# Mutating a minibinder against a Clp R domain-containing protein

The target is a Clp R domain-containing protein from the Terrabacteria group.

Target sequence: MQEARTSPRMKRVLERAAEIGWVHTGEPFVGTENVLRALVEDQDGIAASVLRELGVTHRIAERLDQIMSSTSYRTPSRTLHVTPPDE

Starting binder sequence: SAAFLLALSAKELKAIIKAYKAVRKELKRIHDGLKKAGADKKDIREAKDNVDMFARKISDAEKALKIKS

Co-folded model of the target and the binder:
């Protein structure tokens, strides 16, 4: 009986995705964009290998970072609660 | 969120779909192996949930690709 019950790599990816969600929105969630971002970070994984062979890894990472850092994306992960300083 | 998929090019979407399918295929093999080995039902359910999660992500990406085609 093999002792690997689930994919340890996939478990790490999903945990990383929840961490990314927490950083950007203050909620640990496993959504499409943060799972994809975690897959891209997992350079030795199957998904990153496929994306690298297709030559799009950096482009996809850049777009995800732009989207998740935007003011219209969820806060408060990056001090985006801007109250006018003198109010 | 489907909005970020629409910001990607068709080439990028095709690459993402291929990557997600490779991940789902590997997760399916793990799920099937756990069932065959009679693993704990909680582990089998977790594996199936991961397969289903990626099936949904593939479907969303394929819909976005259709819009761009």
């Amino acid at each position: 009986m093999q002792e690997a019950r689930t994919s340890p790599r996939m478990k790490r990816v999903l945990e990383r995705a929840a961490e990314i969600g927490w950083v950007h929105t203050g909620e640990p969630f496993v959504g499409t964009e943060n799972v994809l971002r975690a897959l891209v970070e997992d350079q030795d994984g199957i998904a990153a290998s496929v994306l690298r062979e297709l030559g799009v890894t950096h482009r996809i990472a850049e777009r995800l970072d732009q989207i998740m850092s935007s003011t219209s994306y969820r806060t408060p992960s990056r001090t985006l609660h801007v109250t006018p300083p003198d109010e | 969120s489907a909005a970020f998929l629409l910001a990607l090019s068709a080439k990028e979407l095709k690459a993402i779909i291929k990557a997600y399918k490779a991940v789902r295929k590997e997760l399916k093999r793990i799920h099937d192996g756990l069932k065959k080995a009679g693993a704990d039902k909680k582990d089998i359910r977790e594996a199936k949930d991961n397969v289903d999660m990626f099936a949904r992500k593939i479907s969303d990406a394929e819909k976005a690709l259709k819009i761009k085609s």

All structures here are computer models, and every effect on binding is predicted from them rather than measured.

1. Q: Can I order the binder with Leu27 to Asn and Ile30 to His without worrying about losing binding? A: Yes, predicted binding improves greatly. In the binder's second helix, Asn27 rests against target Met10, as leucine did. His30 keeps isoleucine's contacts with target Thr6 and Ser7 and adds hydrogen bonds to the backbone of target Arg5 and Ser7. A polar ring plausibly suits this polar stretch, though the mutations share the credit. This design becomes the incumbent, on which the next is built.

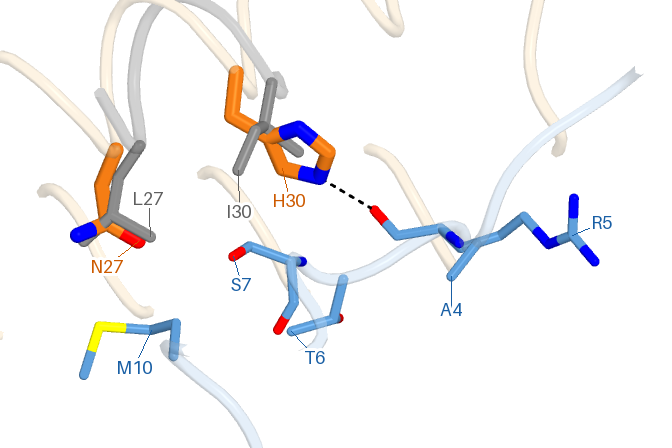
Leu27 to Asn and Ile30 to His, with old side chains gray, new ones orange, and target residues including Arg5, Thr6, Ser7 and Met10 blue. These views use one predicted model apiece and draw its polar contacts as dashes; the discussion ignores those that don't recur across predictions.

2. Q: Is Phe4 to Val better, worse or the same as the incumbent? A: Better, by prediction. In the binder's first helix, phenylalanine touches target Thr32, Glu33, Leu36, Leu64 and Ile67. The smaller valine reaches only target Glu33, Ile67 and Tyr73, so the contacts do not readily explain the gain. Val4 is carried forward.

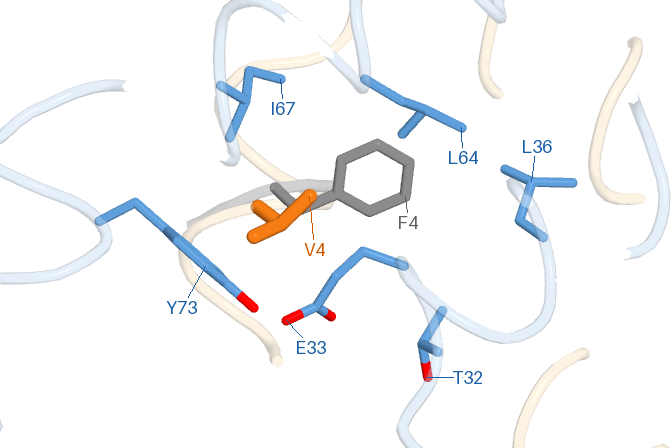
Phe4 to Val among target Thr32, Glu33, Leu36, Leu64, Ile67 and Tyr73.

3. Q: Is Asp40 to Glu an improvement over the incumbent? A: No, it is predicted to be on par. Neither acid makes lasting contact with the target from this binder loop, which probably explains the tie. Asp40 stays.

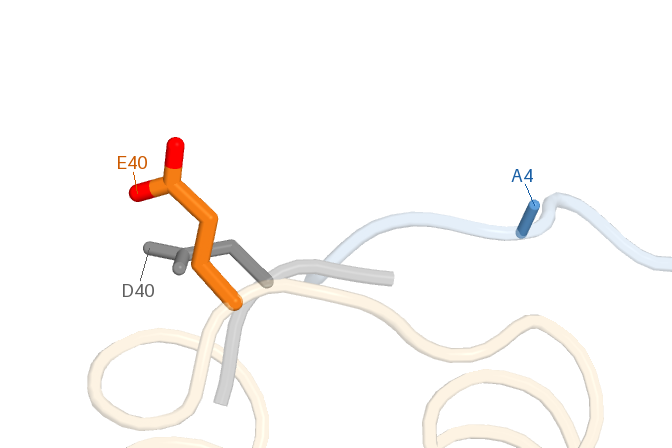
Asp40 to Glu, shown with target Ala4.

4. Q: After Leu8 to Phe, does the binder attach better than before? A: Yes, it is predicted to attach better. From the loop after the binder's first helix, leucine lies against target Arg63. Phenylalanine keeps that contact and also reaches target Ile60 and Leu64, suggesting that its broad ring covers this hydrophobic patch more fully. Phe8 joins the incumbent.

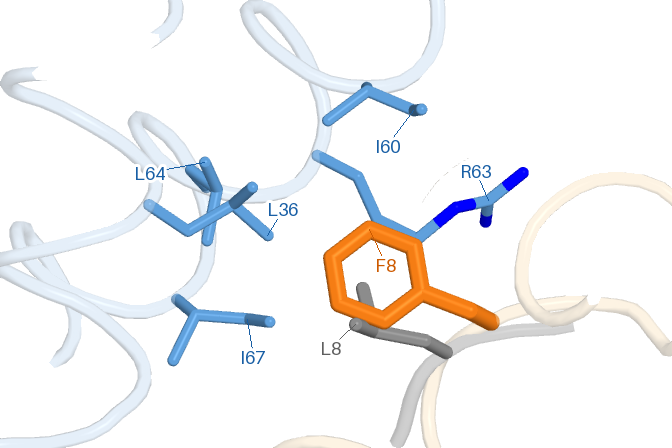
Leu8 to Phe beside target Ile60, Arg63 and Leu64.

5. Q: Can I order Asp43 to Met without losing binding? A: Yes, binding is expected to hold steady. Both side chains lean on target Arg5 from the binder's third helix, so a negative charge here seems dispensable. The incumbent is unchanged.

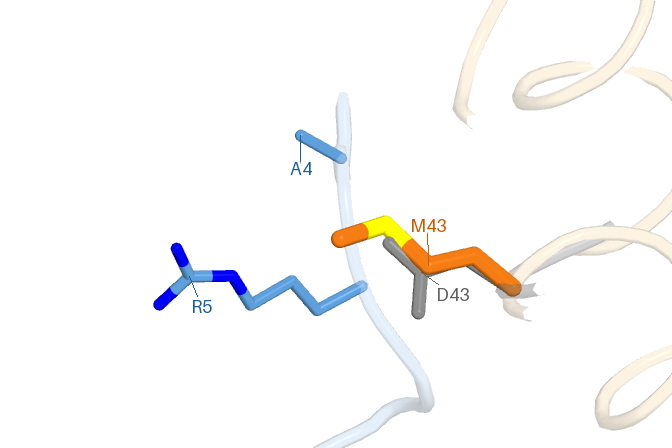
Asp43 to Met near target Ala4 and Arg5.

6. Q: Does Glu46 to Ser make binding better, worse or the same? A: About the same, in the models. Glutamate, in the binder's third helix, hydrogen-bonds to target Thr6, while the shorter serine finds no stable partner on the target. That bond apparently adds little, and the incumbent stands.

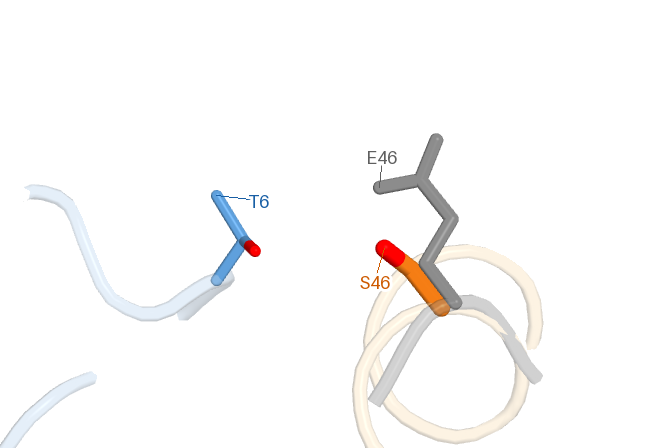
Glu46 to Ser, shown with target Thr6.

7. Q: Is the design with Asp43 to Glu and Lys57 to Arg an improvement? A: Yes, a predicted improvement. Glu43 only grazes target Arg5, and Arg57, also in the third helix, sits against target Val35 as lysine did. Elsewhere, binder Ser1 gains a backbone hydrogen bond to target Thr32. These small shifts do not show which mutation helps, and both are kept.

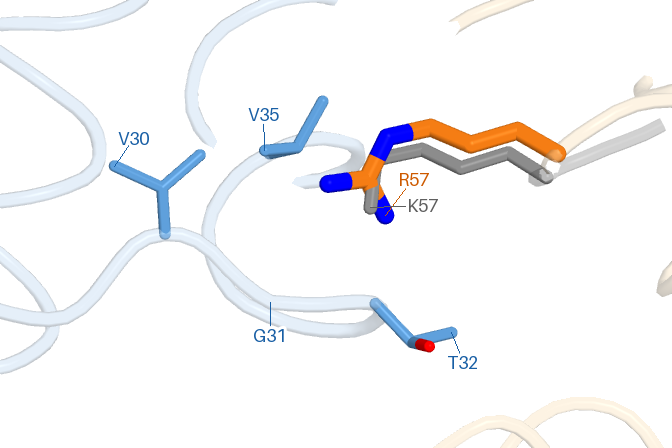
Lys57 to Arg near target Gly31, Thr32 and Val35.

8. Q: With Glu43 to Asp and Arg57 to Phe, does the binder attach better? A: No, it is predicted to attach about as before. Asp43 has no persistent target contact, while Phe57 spreads from target Val35 onto Gly31 and Thr32. Binder Tyr20 gains hydrogen bonds to target Thr32 as binder Ser1 loses its own, so gains and losses may cancel. Neither mutation is kept.

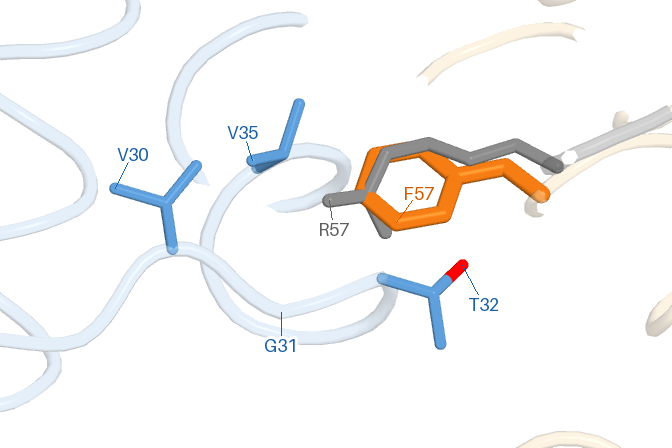
Arg57 to Phe near target Gly31, Thr32 and Val35.

9. Q: Can I safely order Val4 to Phe together with Met53 to Glu? A: Yes, predicted binding holds steady. Phe4 regains its contacts with target Thr32, Leu36 and Leu64, while Glu53 in the third helix gives up methionine's contact with target Leu14. Valine outdid phenylalanine in design 2, and the contacts leave this tie unexplained. The incumbent remains.

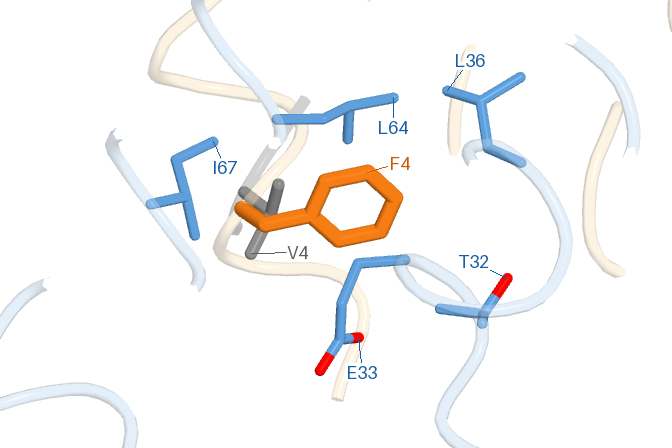
Val4 to Phe among target Thr32, Glu33, Leu36, Leu64 and Ile67.

10. Q: Is Val4 to Glu plus Asp49 to Glu better, worse or the same? A: Worse, by prediction. Glu4 hydrogen-bonds to target Thr32, but leaves target Ile67 and brings a negative charge close to target Glu33. Binder position 49, in the third helix, has no regular target contact either way, making repulsion at position 4 the likelier cause. Both mutations are dropped.

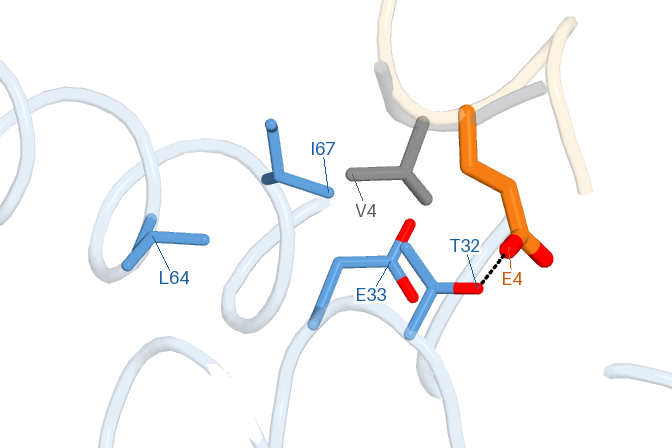
Val4 to Glu beside target Thr32, Glu33 and Ile67.

11. Q: Do Phe8 to Asn and Ala15 to Val improve on the incumbent? A: No, they are a large predicted step backward. In the incumbent, Phe8 covers target Leu36, Ile60, Arg63 and Leu64, and Ala15 in the second helix meets target Leu54. The new design cannot be placed reliably on the target, so its contacts are unknown. Losing the ring, crowding at position 15, or both could be responsible. It is set aside.

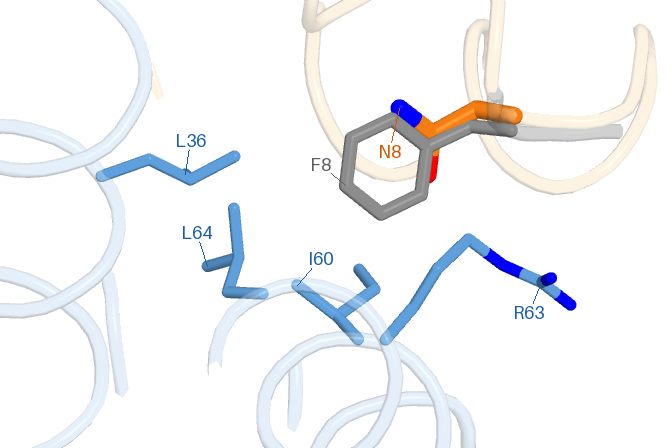
Phe8 to Asn, laid onto the incumbent's pose, with target Leu36, Ile60, Arg63 and Leu64.

12. Q: After Val4 to Lys, does the binder hold on better? A: No, it is predicted to attach less well. Lysine trades valine's contacts with target Glu33 and Ile67 for one with target Tyr73, and forms no salt bridge to that glutamate. Together with design 10, this suggests the site prefers a nonpolar side chain to either charge. Val4 stays.

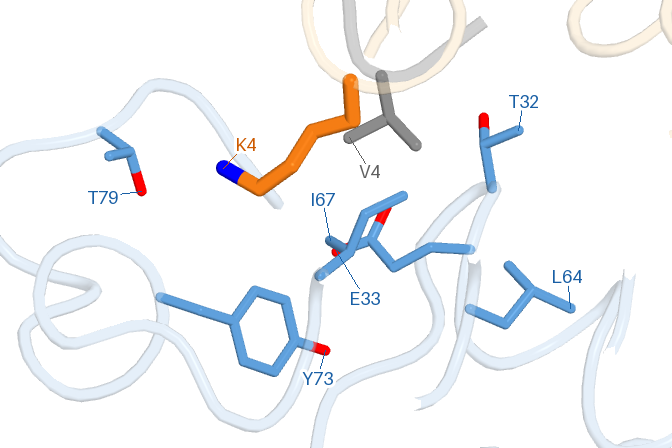
Val4 to Lys with target Glu33, Ile67 and Tyr73.

13. Q: Can I order Glu26 to Asn without giving up binding? A: Yes, little change is expected. Either side chain merely brushes target Ile46 from the binder's second helix, so little seems at stake. The incumbent keeps Glu26.

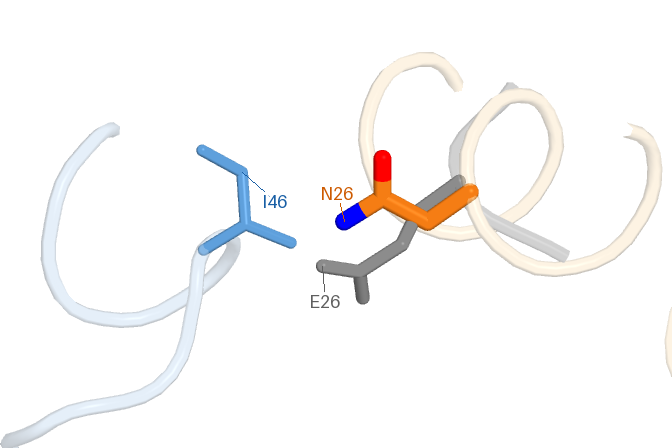
Glu26 to Asn near target Ile46.

14. Q: Is the design with Ser1 to Gln and Phe8 to Trp better, worse or the same? A: Far worse, in the models. At the binder's tip, Gln1 loses serine's backbone hydrogen bonds to target Thr32 and Glu33. Trp8 still touches target Ile60, Arg63 and Leu64 but swaps Leu36 for Ile67, and binder Lys11 ends up near the like-charged target Arg59. The bulkier ring may shift the binder, though either mutation could be at fault. Neither is kept.

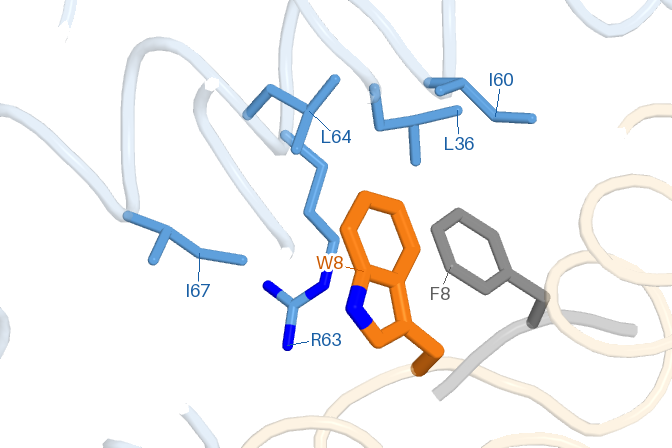
Phe8 to Trp among target Leu36, Ile60, Arg63, Leu64 and Ile67.

15. Q: Is Phe8 to Leu with His30 to Ile an improvement? A: No, predicted binding falls sharply. Leu8 only skims target Arg63 and Ile67, and Ile30 cannot make histidine's hydrogen bonds to target Thr6 and Ser7. Binder Glu12 also loses its salt bridge to target Arg63. Two separate anchors appear to loosen at once, consistent with designs 1 and 4. The incumbent stands.

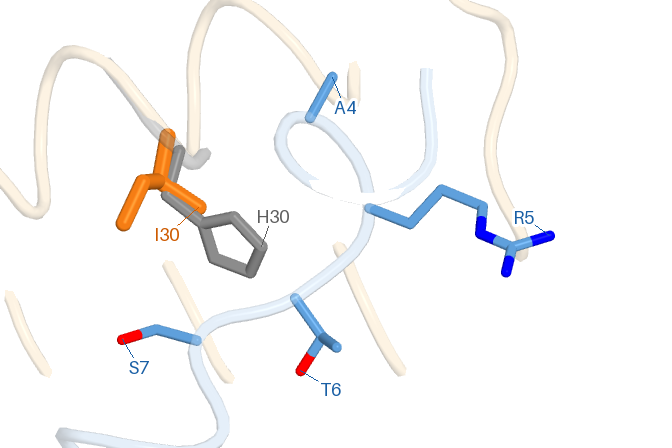
His30 to Ile beside target Ala4, Arg5, Thr6 and Ser7.

16. Q: After Ala7 to Val and Phe8 to Tyr, does the binder attach better? A: No, it is predicted to attach far less well. Val7, in the first helix, presses on target Arg63 and Ile67, which alanine hardly reached. Tyr8 hydrogen-bonds to the backbone of target Ile60 but loses target Leu36. A hydroxyl may be costly to bury in this greasy patch, or valine may crowd it. Both mutations are dropped.

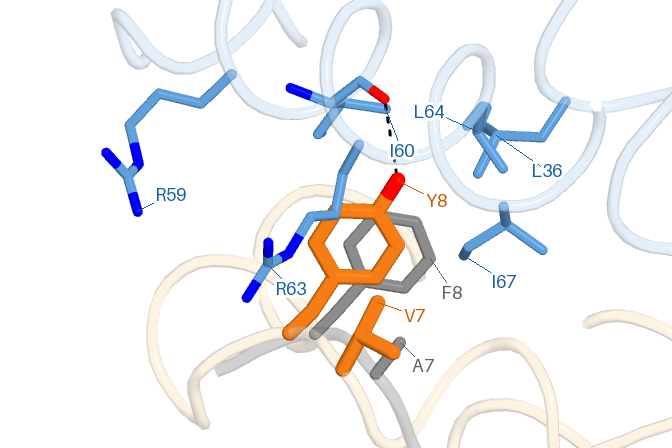
Ala7 to Val and Phe8 to Tyr with target Leu36, Ile60, Arg63 and Ile67.

17. Q: Can I order Ala19 to Val with His30 to Thr without worrying about binding? A: No, binding is predicted to drop steeply. In the second helix, Val19 meets the same target residues as alanine: Ala47, Val50 and Leu51. Thr30 loses histidine's hydrogen bonds and scarcely reaches target Arg5 and Ser7. Threonine may be too short, valine too bulky, or both. The incumbent is retained.

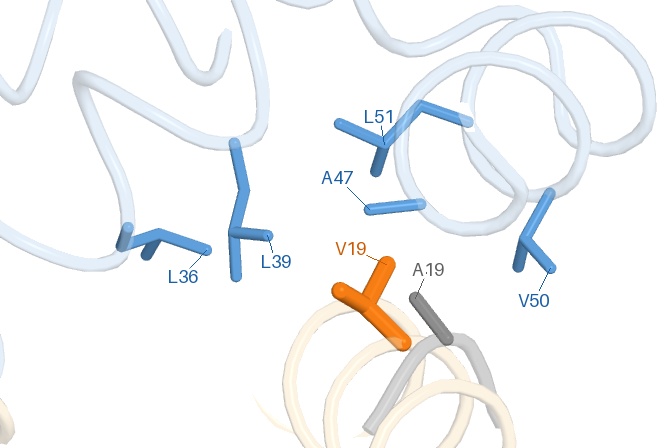
Ala19 to Val facing target Ala47, Val50 and Leu51.

The best overall is design 7, predicted to bind far better than the start, with a confidently modelled interface. It carries Phe4 to Val, Leu8 to Phe, Leu27 to Asn, Ile30 to His, Asp43 to Glu and Lys57 to Arg.

Final binder sequence: SAAVLLAFSAKELKAIIKAYKAVRKENKRHHDGLKKAGADKKEIREAKDNVDMFARRISDAEKALKIKS

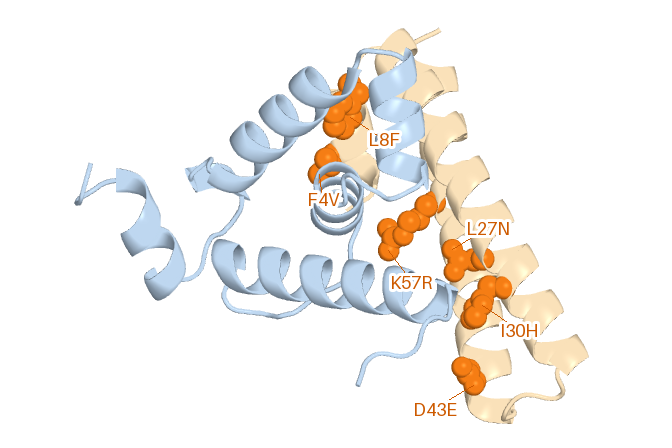
The final complex, with the target pale blue, the binder pale orange, and side chains that differ from the start as orange spheres.

For this target, the predictions favor phenylalanine at binder position 8, covering target Leu36, Ile60, Arg63 and Leu64, and a nonpolar residue, preferably valine, at position 4, beside target Glu33 and Ile67. They also favor binder His30, hydrogen-bonded to target Thr6 and Ser7, in company with binder Asn27. Binder Glu43 and Arg57 help as a pair, though Asp43 with Phe57 does about as well.

The rest of the modelled interface is largely hydrophobic, with binder Ile16, Ala19, Tyr20 and Phe54 against the target's helices, while binder Glu12 forms salt bridges to target Arg59 and Arg63. The single mutations at binder positions 26, 40, 43 and 46 make little difference. The predictions argue against charge at position 4 and against replacing Phe8 or His30, although those replacements always come with a second mutation. For the same reason, enlarging binder Ala7, Ala15 or Ala19, or changing Ser1, is suspect but unproven as a cause of harm.